Variants of a nanobody against a Polaribacter EF-hand domain-containing protein

The target is an EF-hand domain-containing protein from Polaribacter, possibly a single domain of it.

Target sequence: MGAKESILRKIRILITNQFDTPEEAFSFFDSDKDGRLKVSEIKRLLKDAEVNGFLRGIVASELLKGYDNSGDDTINWEEFKIAISELERDL

Starting nanobody (VHH), numbered sequentially along the chain: QLQLVESGGGLVQAGGSMRLSCAASGSIVVQIMGWHRQAPGKQRELVAAILEENTNYDDSVKGRFTISRDNTKNTVYLQMNSLKVEDTAVYYCARISILGPPKNYWGQGTQVTVSS

A model of the two together, with the target as the first chain:
Amino acid sequence: MGAKESILRKIRILITNQFDTPEEAFSFFDSDKDGRLKVSEIKRLLKDAEVNGFLRGIVASELLKGYDNSGDDTINWEEFKIAISELERDL
Amino acid sequence: QLQLVESGGGLVQAGGSMRLSCAASGSIVVQIMGWHRQAPGKQRELVAAILEENTNYDDSVKGRFTISRDNTKNTVYLQMNSLKVEDTAVYYCARISILGPPKNYWGQGTQVTVSS
Repeated sequence: MGAKESILRKIRILITNQFDTPEEAFSFFDSDKDGRLKVSEIKRLLKDAEVNGFLRGIVASELLKGYDNSGDDTINWEEFKIAISELERDL
Repeated sequence: QLQLVESGGGLVQAGGSMRLSCAASGSIVVQIMGWHRQAPGKQRELVAAILEENTNYDDSVKGRFTISRDNTKNTVYLQMNSLKVEDTAVYYCARISILGPPKNYWGQGTQVTVSS
């Protein structure tokens, strides 16, 4: 299992354990309700998903690179859905 | 199983430079790779990590150490500049796991000794 798959699995565990739906999780971390998760909100999500602090910035940057299709250094709801739906294969 | 072999250590004077290498037995492209060090009587500590182009460093080495990799050679490097006596340690390369109980795949280590 590569690092990206491991990261997404930790995020899914957070969503499953603390929220009813992925949309609820997204809304919770989208503090200013602009429909986008900025780097600081992504880092907070990763902290709650128990990603080690030394690695958190590296992980946030890799998630943005993988799912920030708009290039604005945020992850919007559609990009978030794509990320978590990639885990539901084989689960 | 990924095997890791560190090399490049030795004796260097303070202020000097040294490059460590970590040859992996397989692809490291999708892996988090890191360098740890362990000084006598101290716990092993993570000093640098890399995933793709993204890096992070312990504050004690930031600006002096650079982690890099060559995916075609399955090799990770640690460039160490402005070396200090307190950098003296055995340096270990590892694949860092973020799932389940912490598991790192350690090589045998390479001794770096910085003399004043």

All structures and binding outcomes here are computed predictions, with no measurements behind them.

Step 1 makes T55S in CDR2 of the starting design, the initial baseline. Binder T55 only grazes target I58. The edit is predicted to reduce binding, and the variant has no reliable placement on the target. So slight a contact does not explain the loss, though the branched threonine may help hold CDR2 in shape.

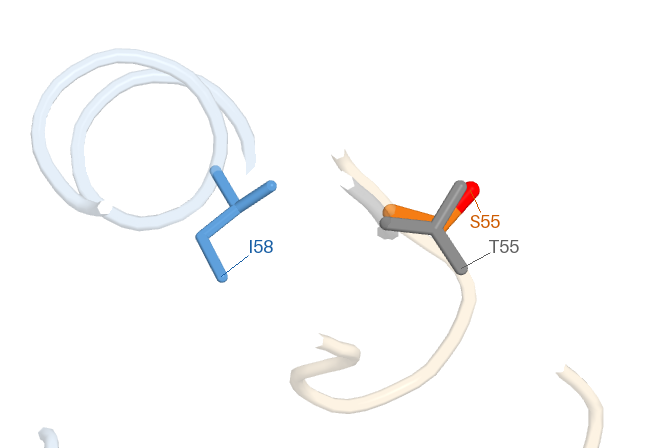
T55S beside target I58, with the old side chain in gray, the new one in orange and the target in blue. Dashes in these pictures mark polar contacts in a single prediction; the text counts only contacts that most of the models share.

Step 2 combines A49L/I98Q. Binder A49 in CDR2 rests against target F54, while I98 in CDR3 contacts target S6 and I7 and forms a backbone hydrogen bond to target K10. The computed effect is unfavorable for binding, and no dependable complex emerges. Leucine may crowd the aromatic ring, or glutamine may be too polar for the surface at target I7, but this variant cannot separate the two.

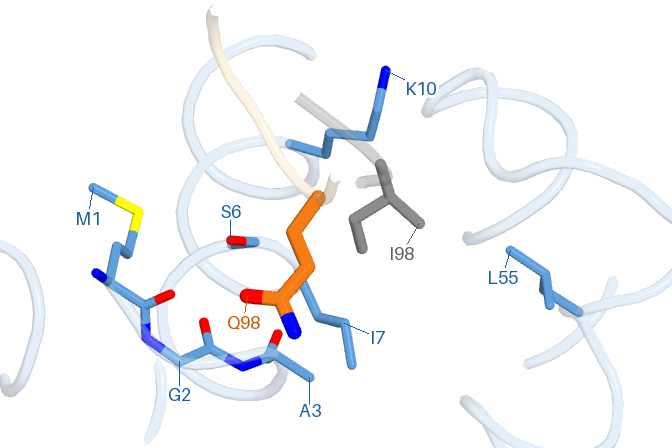
I98Q, superimposed on the baseline pose, near target A3, S6, I7, K10 and L55.

Step 3 is N56Y in CDR2. Binder N56 lies against target F54 and hydrogen-bonds to its backbone. The variant is predicted to be a looser binder than the baseline, and its position on the target is uncertain. A plausible reason is that the much longer tyrosine cannot reproduce a backbone hydrogen bond made by a short amide.

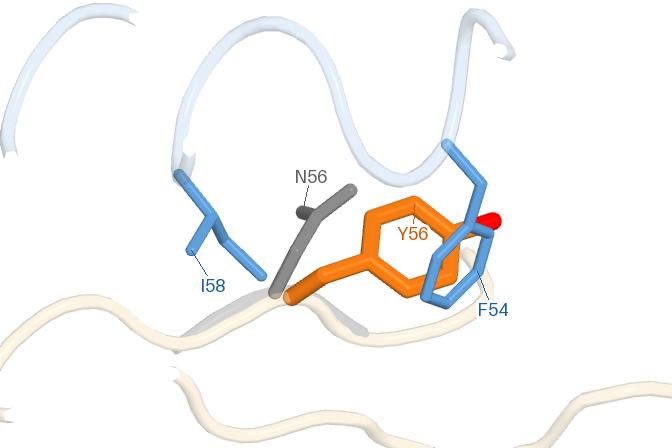
N56Y, superimposed on the baseline pose, with target F54 and I58.

Step 4 is L51E in CDR2, where the leucine touches target A3 and E62. Against the baseline, L51E is expected to lose on binding. Its new contacts cannot be assigned with confidence. The edit probably gives up nonpolar packing while bringing a negative charge close to target E62, which already has binder E52 nearby.

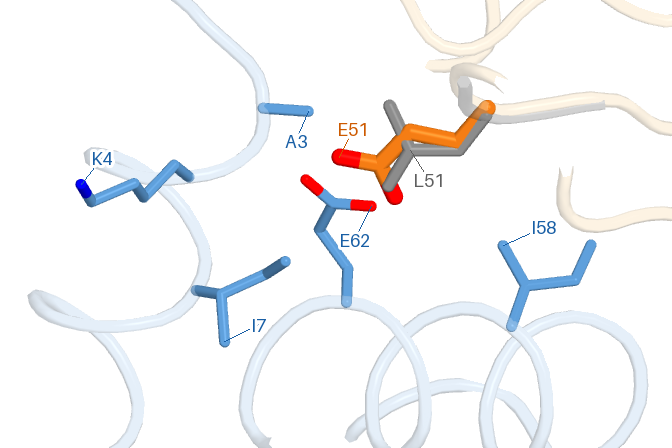
L51E, superimposed on the baseline pose, among target A3, K4, I7, I58 and E62.

Step 5 pairs two CDR2 edits, N54R/D58E. Binder N54 contacts target I58 and S61, and binder D58 just reaches target F54. The prediction is a regression from the baseline, without a well-defined binding mode. Arginine may sit poorly near the positive charge of target K65, although the loss cannot be assigned to either edit alone.

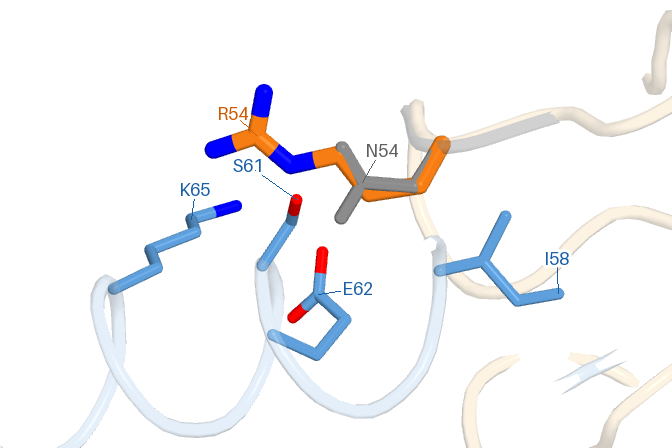
N54R with target I58, S61, E62 and K65.

Step 6 makes A49V, changing the binder alanine that lies against target F54. The predicted call is reduced binding, and the nanobody again lacks a reliable placement. Even valine appears too bulky for the space beside the ring. This suggests that A49L could have been enough to cause the loss in step 2, while leaving the effect of I98Q unknown. The starting design remains the baseline.

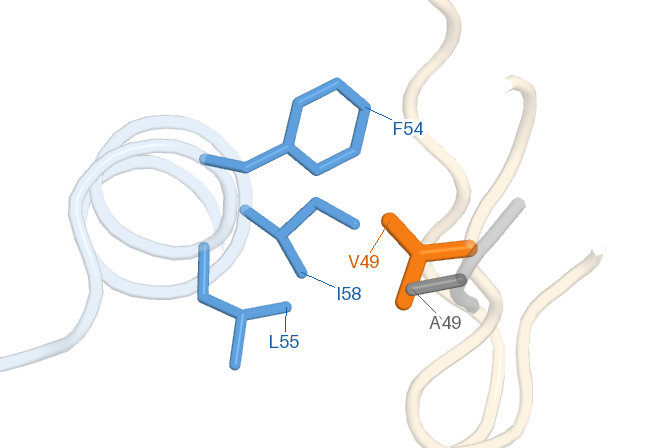
A49V with target F54, L55 and I58.

Step 7 is L99D in CDR3, where the leucine lies across target M1, S6 and R9. The modelled effect is favorable for binding, and L99D is carried forward. D99 gives up those contacts and only brushes target K10, so packing does not explain the gain. A negative charge may simply suit the neighborhood of target R9 and K10 better than a hydrocarbon side chain does.

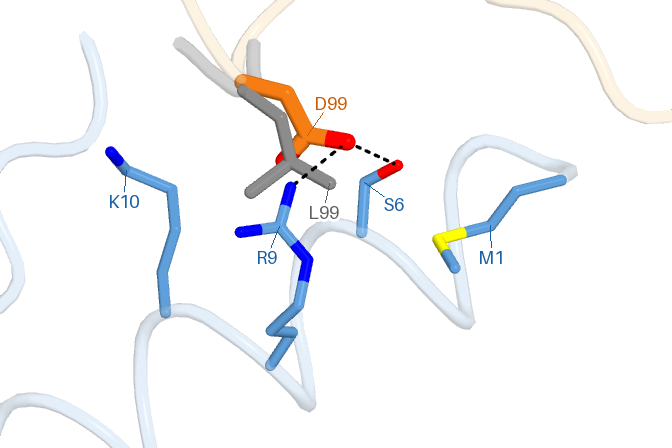
L99D with target M1, S6, R9 and K10.

Step 8 makes N54F in CDR2. In the current baseline, binder N54 touches target I58 and S61 and hydrogen-bonds to target E62. The variant is predicted to be a tighter binder, and N54F joins L99D in the baseline. The new ring spans target I58, S61, E62 and K65. Nearby, binder E53 comes to rest against target K65, while binder E52 loses its packing against target E62. A broad ring covering the isoleucine and the aliphatic parts of the charged side chains appears to be worth more than the lost hydrogen bond.

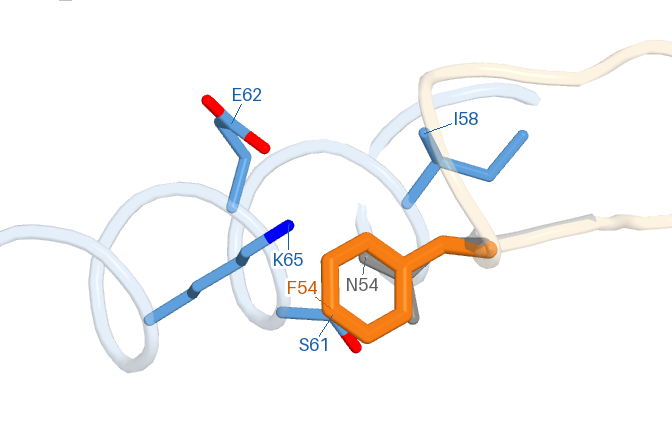
N54F with target I58, S61, E62 and K65.

Step 9 is F54M, which replaces the binder ring lying over target I58, S61, E62 and K65. Against the baseline, it is predicted to lose on binding. Methionine keeps the contacts with target I58, S61 and K65 but not E62. Binder E53 no longer packs against target K65, and a salt bridge that binder D99 makes with target R9 in the baseline disappears, although binder I98 gains a backbone hydrogen bond with target N52. The flat, rigid ring probably covers this patch better than a flexible nonpolar chain, and phenylalanine is retained.

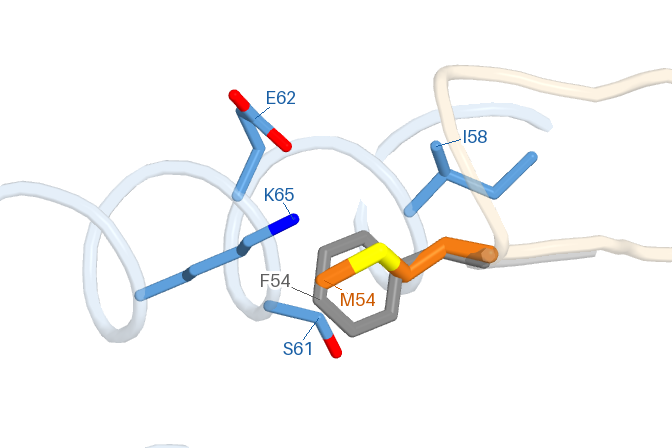
F54M with target I58, S61, E62 and K65.

Step 10 is T55F, at the CDR2 threonine that skims target I58. The prediction shows essentially no change from the baseline, and the edit is not kept. F55 makes the same marginal contact, so its extra bulk apparently goes unused. Since serine is unfavorable here and phenylalanine is tolerated, some nonpolar bulk may matter to the nanobody's own local structure.

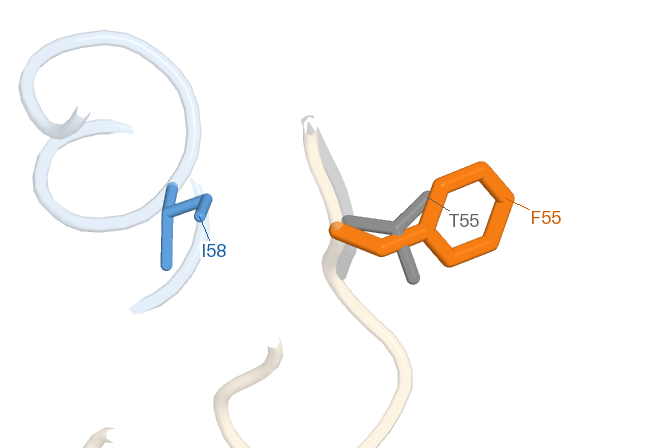
T55F beside target I58.

Step 11 makes I98L in CDR3, where the isoleucine now contacts target S6, I7 and K10. The edit is predicted to leave binding about the same, and the baseline keeps I98. Leucine sits against target S6 and I7 with a backbone hydrogen bond to K10, and binder E52 regains contact with target E62. The site seems to accept either branching pattern in an aliphatic side chain of this size.

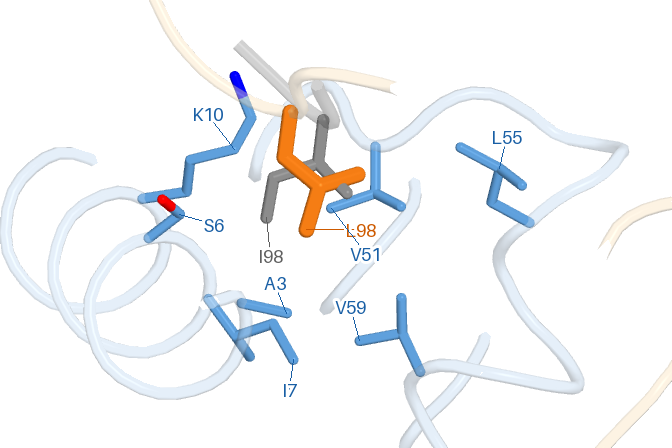
I98L among target A3, S6, I7, K10, V51, L55 and V59.

Step 12 is D58I in CDR2, where the aspartate makes only glancing contact with target F54. The computed effect is neutral for binding, and the edit is set aside. The new isoleucine does settle against target F54, and binder I98 gains a backbone hydrogen bond with target N52. These contacts bring no evident benefit, perhaps because binder position 58 lies at the rim of the interface.

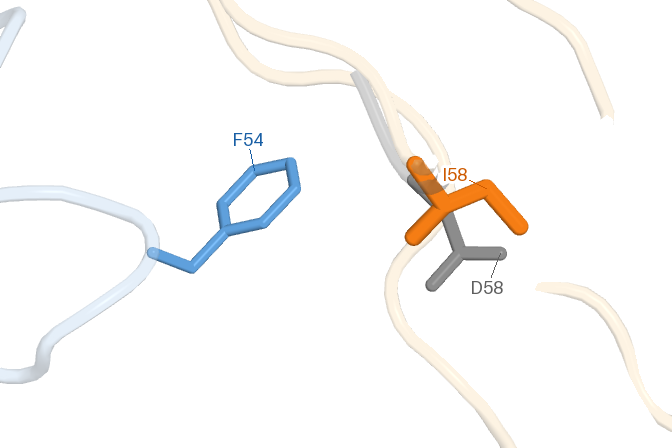
D58I beside target F54.

Step 13 makes D58N, removing the charge from the same binder aspartate at the edge of target F54. Predicted binding is on par with the baseline, which keeps D58. Asparagine touches the ring just as lightly. Together with step 12, this suggests that neither charge nor polarity matters much at this position.

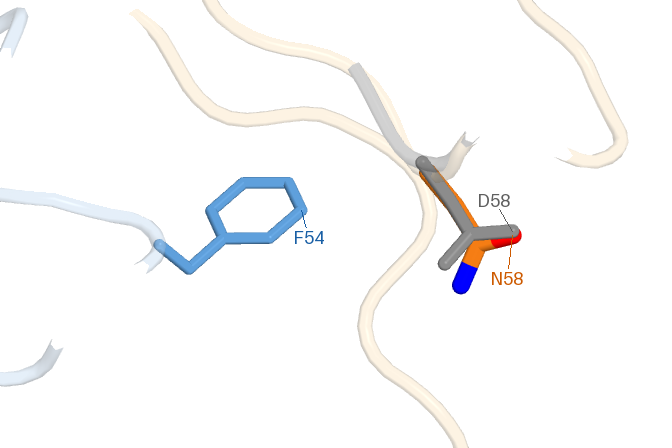
D58N beside target F54.

Step 14 combines Q31Y/I98L. Binder Q31 in CDR1 lightly touches target M1 and G2, and binder I98 contacts target S6, I7 and K10. Against the baseline, the pair is expected to win on binding, and both edits are carried forward. Y31 rests on target G2, while L98 keeps the contacts of the isoleucine. Glycine leaves its backbone exposed, which may give the tyrosine ring a flat surface to lie on. Because I98L alone is neutral in step 11, Q31Y is the probable source of the gain, though it may depend on having L98 present.

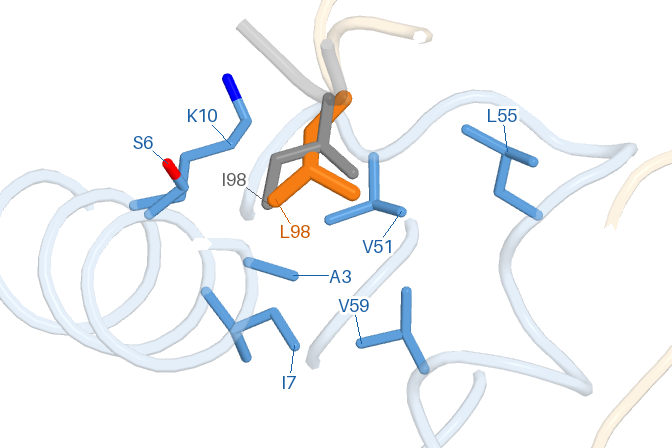
The I98L edit of Q31Y/I98L, among target A3, S6, I7, K10, V51, L55 and V59.

Step 15 is D99S in CDR3. In the current baseline, binder D99 forms a salt bridge with target K10. The prediction is a large regression, and D99 stays. Serine makes only faint contact with K10, and packing is also lost between binder Y31 and target G2 and between binder E52 and target K65. With aspartate ranking above both nonpolar leucine and small, polar serine, negative charge is probably what this position contributes. The losses elsewhere hint that it also steadies the overall pose.

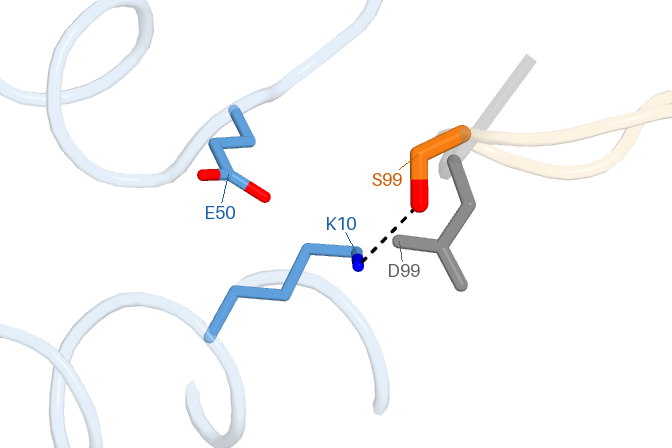
D99S with target K10 and E50.

Step 16 pairs E52N/F54N in CDR2. Binder E52 lies against target K65 and forms a salt bridge with it, but also sits near the like charge of target E62. Binder F54 covers target I58, S61, E62 and K65. The pair is predicted to reduce binding and is not kept. Both asparagines hydrogen-bond to target E62, with binder N52 also packing against it and binder N54 touching target I58 and S61. These bonds and the relief of repulsion apparently do not repay the loss of the ring and the salt bridge. Step 8 suggests that F54N contributes, while the effect of E52N alone is unknown.

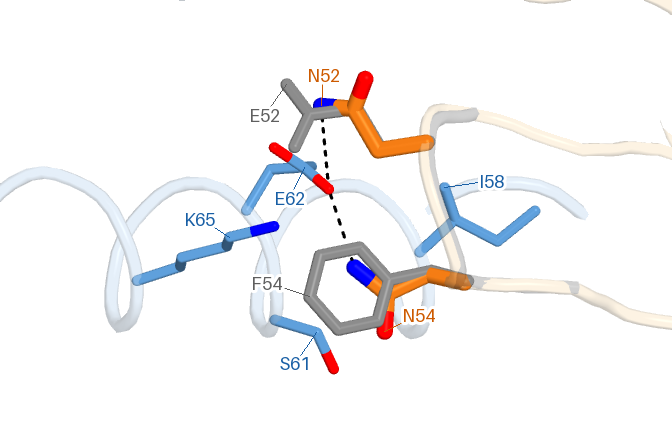
E52N/F54N with target I58, S61, E62 and K65.

The best design overall is the baseline set in step 14, which carries Q31Y/N54F/I98L/L99D. Its predicted binding is far better than that of the starting design, and its interface is modelled with moderate confidence.

Final sequence: QLQLVESGGGLVQAGGSMRLSCAASGSIVVYIMGWHRQAPGKQRELVAAILEEFTNYDDSVKGRFTISRDNTKNTVYLQMNSLKVEDTAVYYCARISLDGPPKNYWGQGTQVTVSS

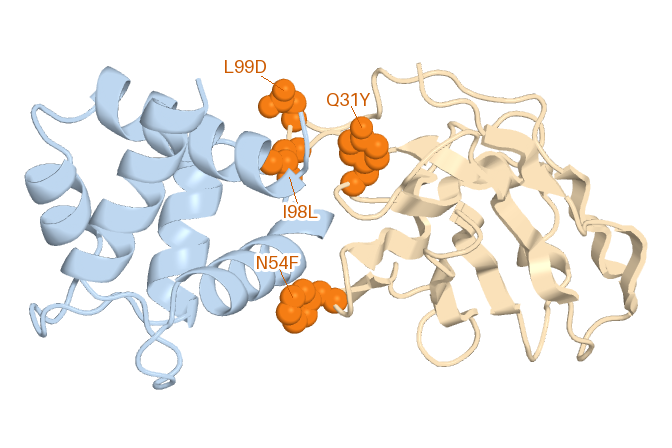
The whole final complex, with the target in pale blue, the binder in pale orange and the Q31Y/N54F/I98L/L99D side chains as orange spheres.

The predictions favor a binder that engages the target's N-terminal region through CDR1 and CDR3. In CDR1, V30 and I32 lie against target G2 and A3, with a backbone hydrogen bond between V30 and A3, and a tyrosine at position 31 appears to add useful packing on G2. In CDR3, position 98 suits either leucine or isoleucine against target S6, I7 and K10. Position 99 favors aspartate beside the basic target residues R9 and K10.

The rest of the modelled interface runs from target F54 to K65 and is carried mainly by CDR2. Target F54 is met by framework L46, a small alanine at binder position 49 and an asparagine at 56 that bonds to its backbone. Further along, the predictions favor leucine at binder position 51 and phenylalanine at 54 over target I58 and E62, with binder E52 and E53 pairing with target K65. Binder position 58 tolerates aspartate, asparagine or isoleucine, and position 55 tolerates threonine or phenylalanine. The predictions argue against enlarging binder position 49, placing an acid at 51, giving up the ring at 54, trimming 55 to serine, putting a bulky ring at 56 and, especially, removing the negative charge at 99.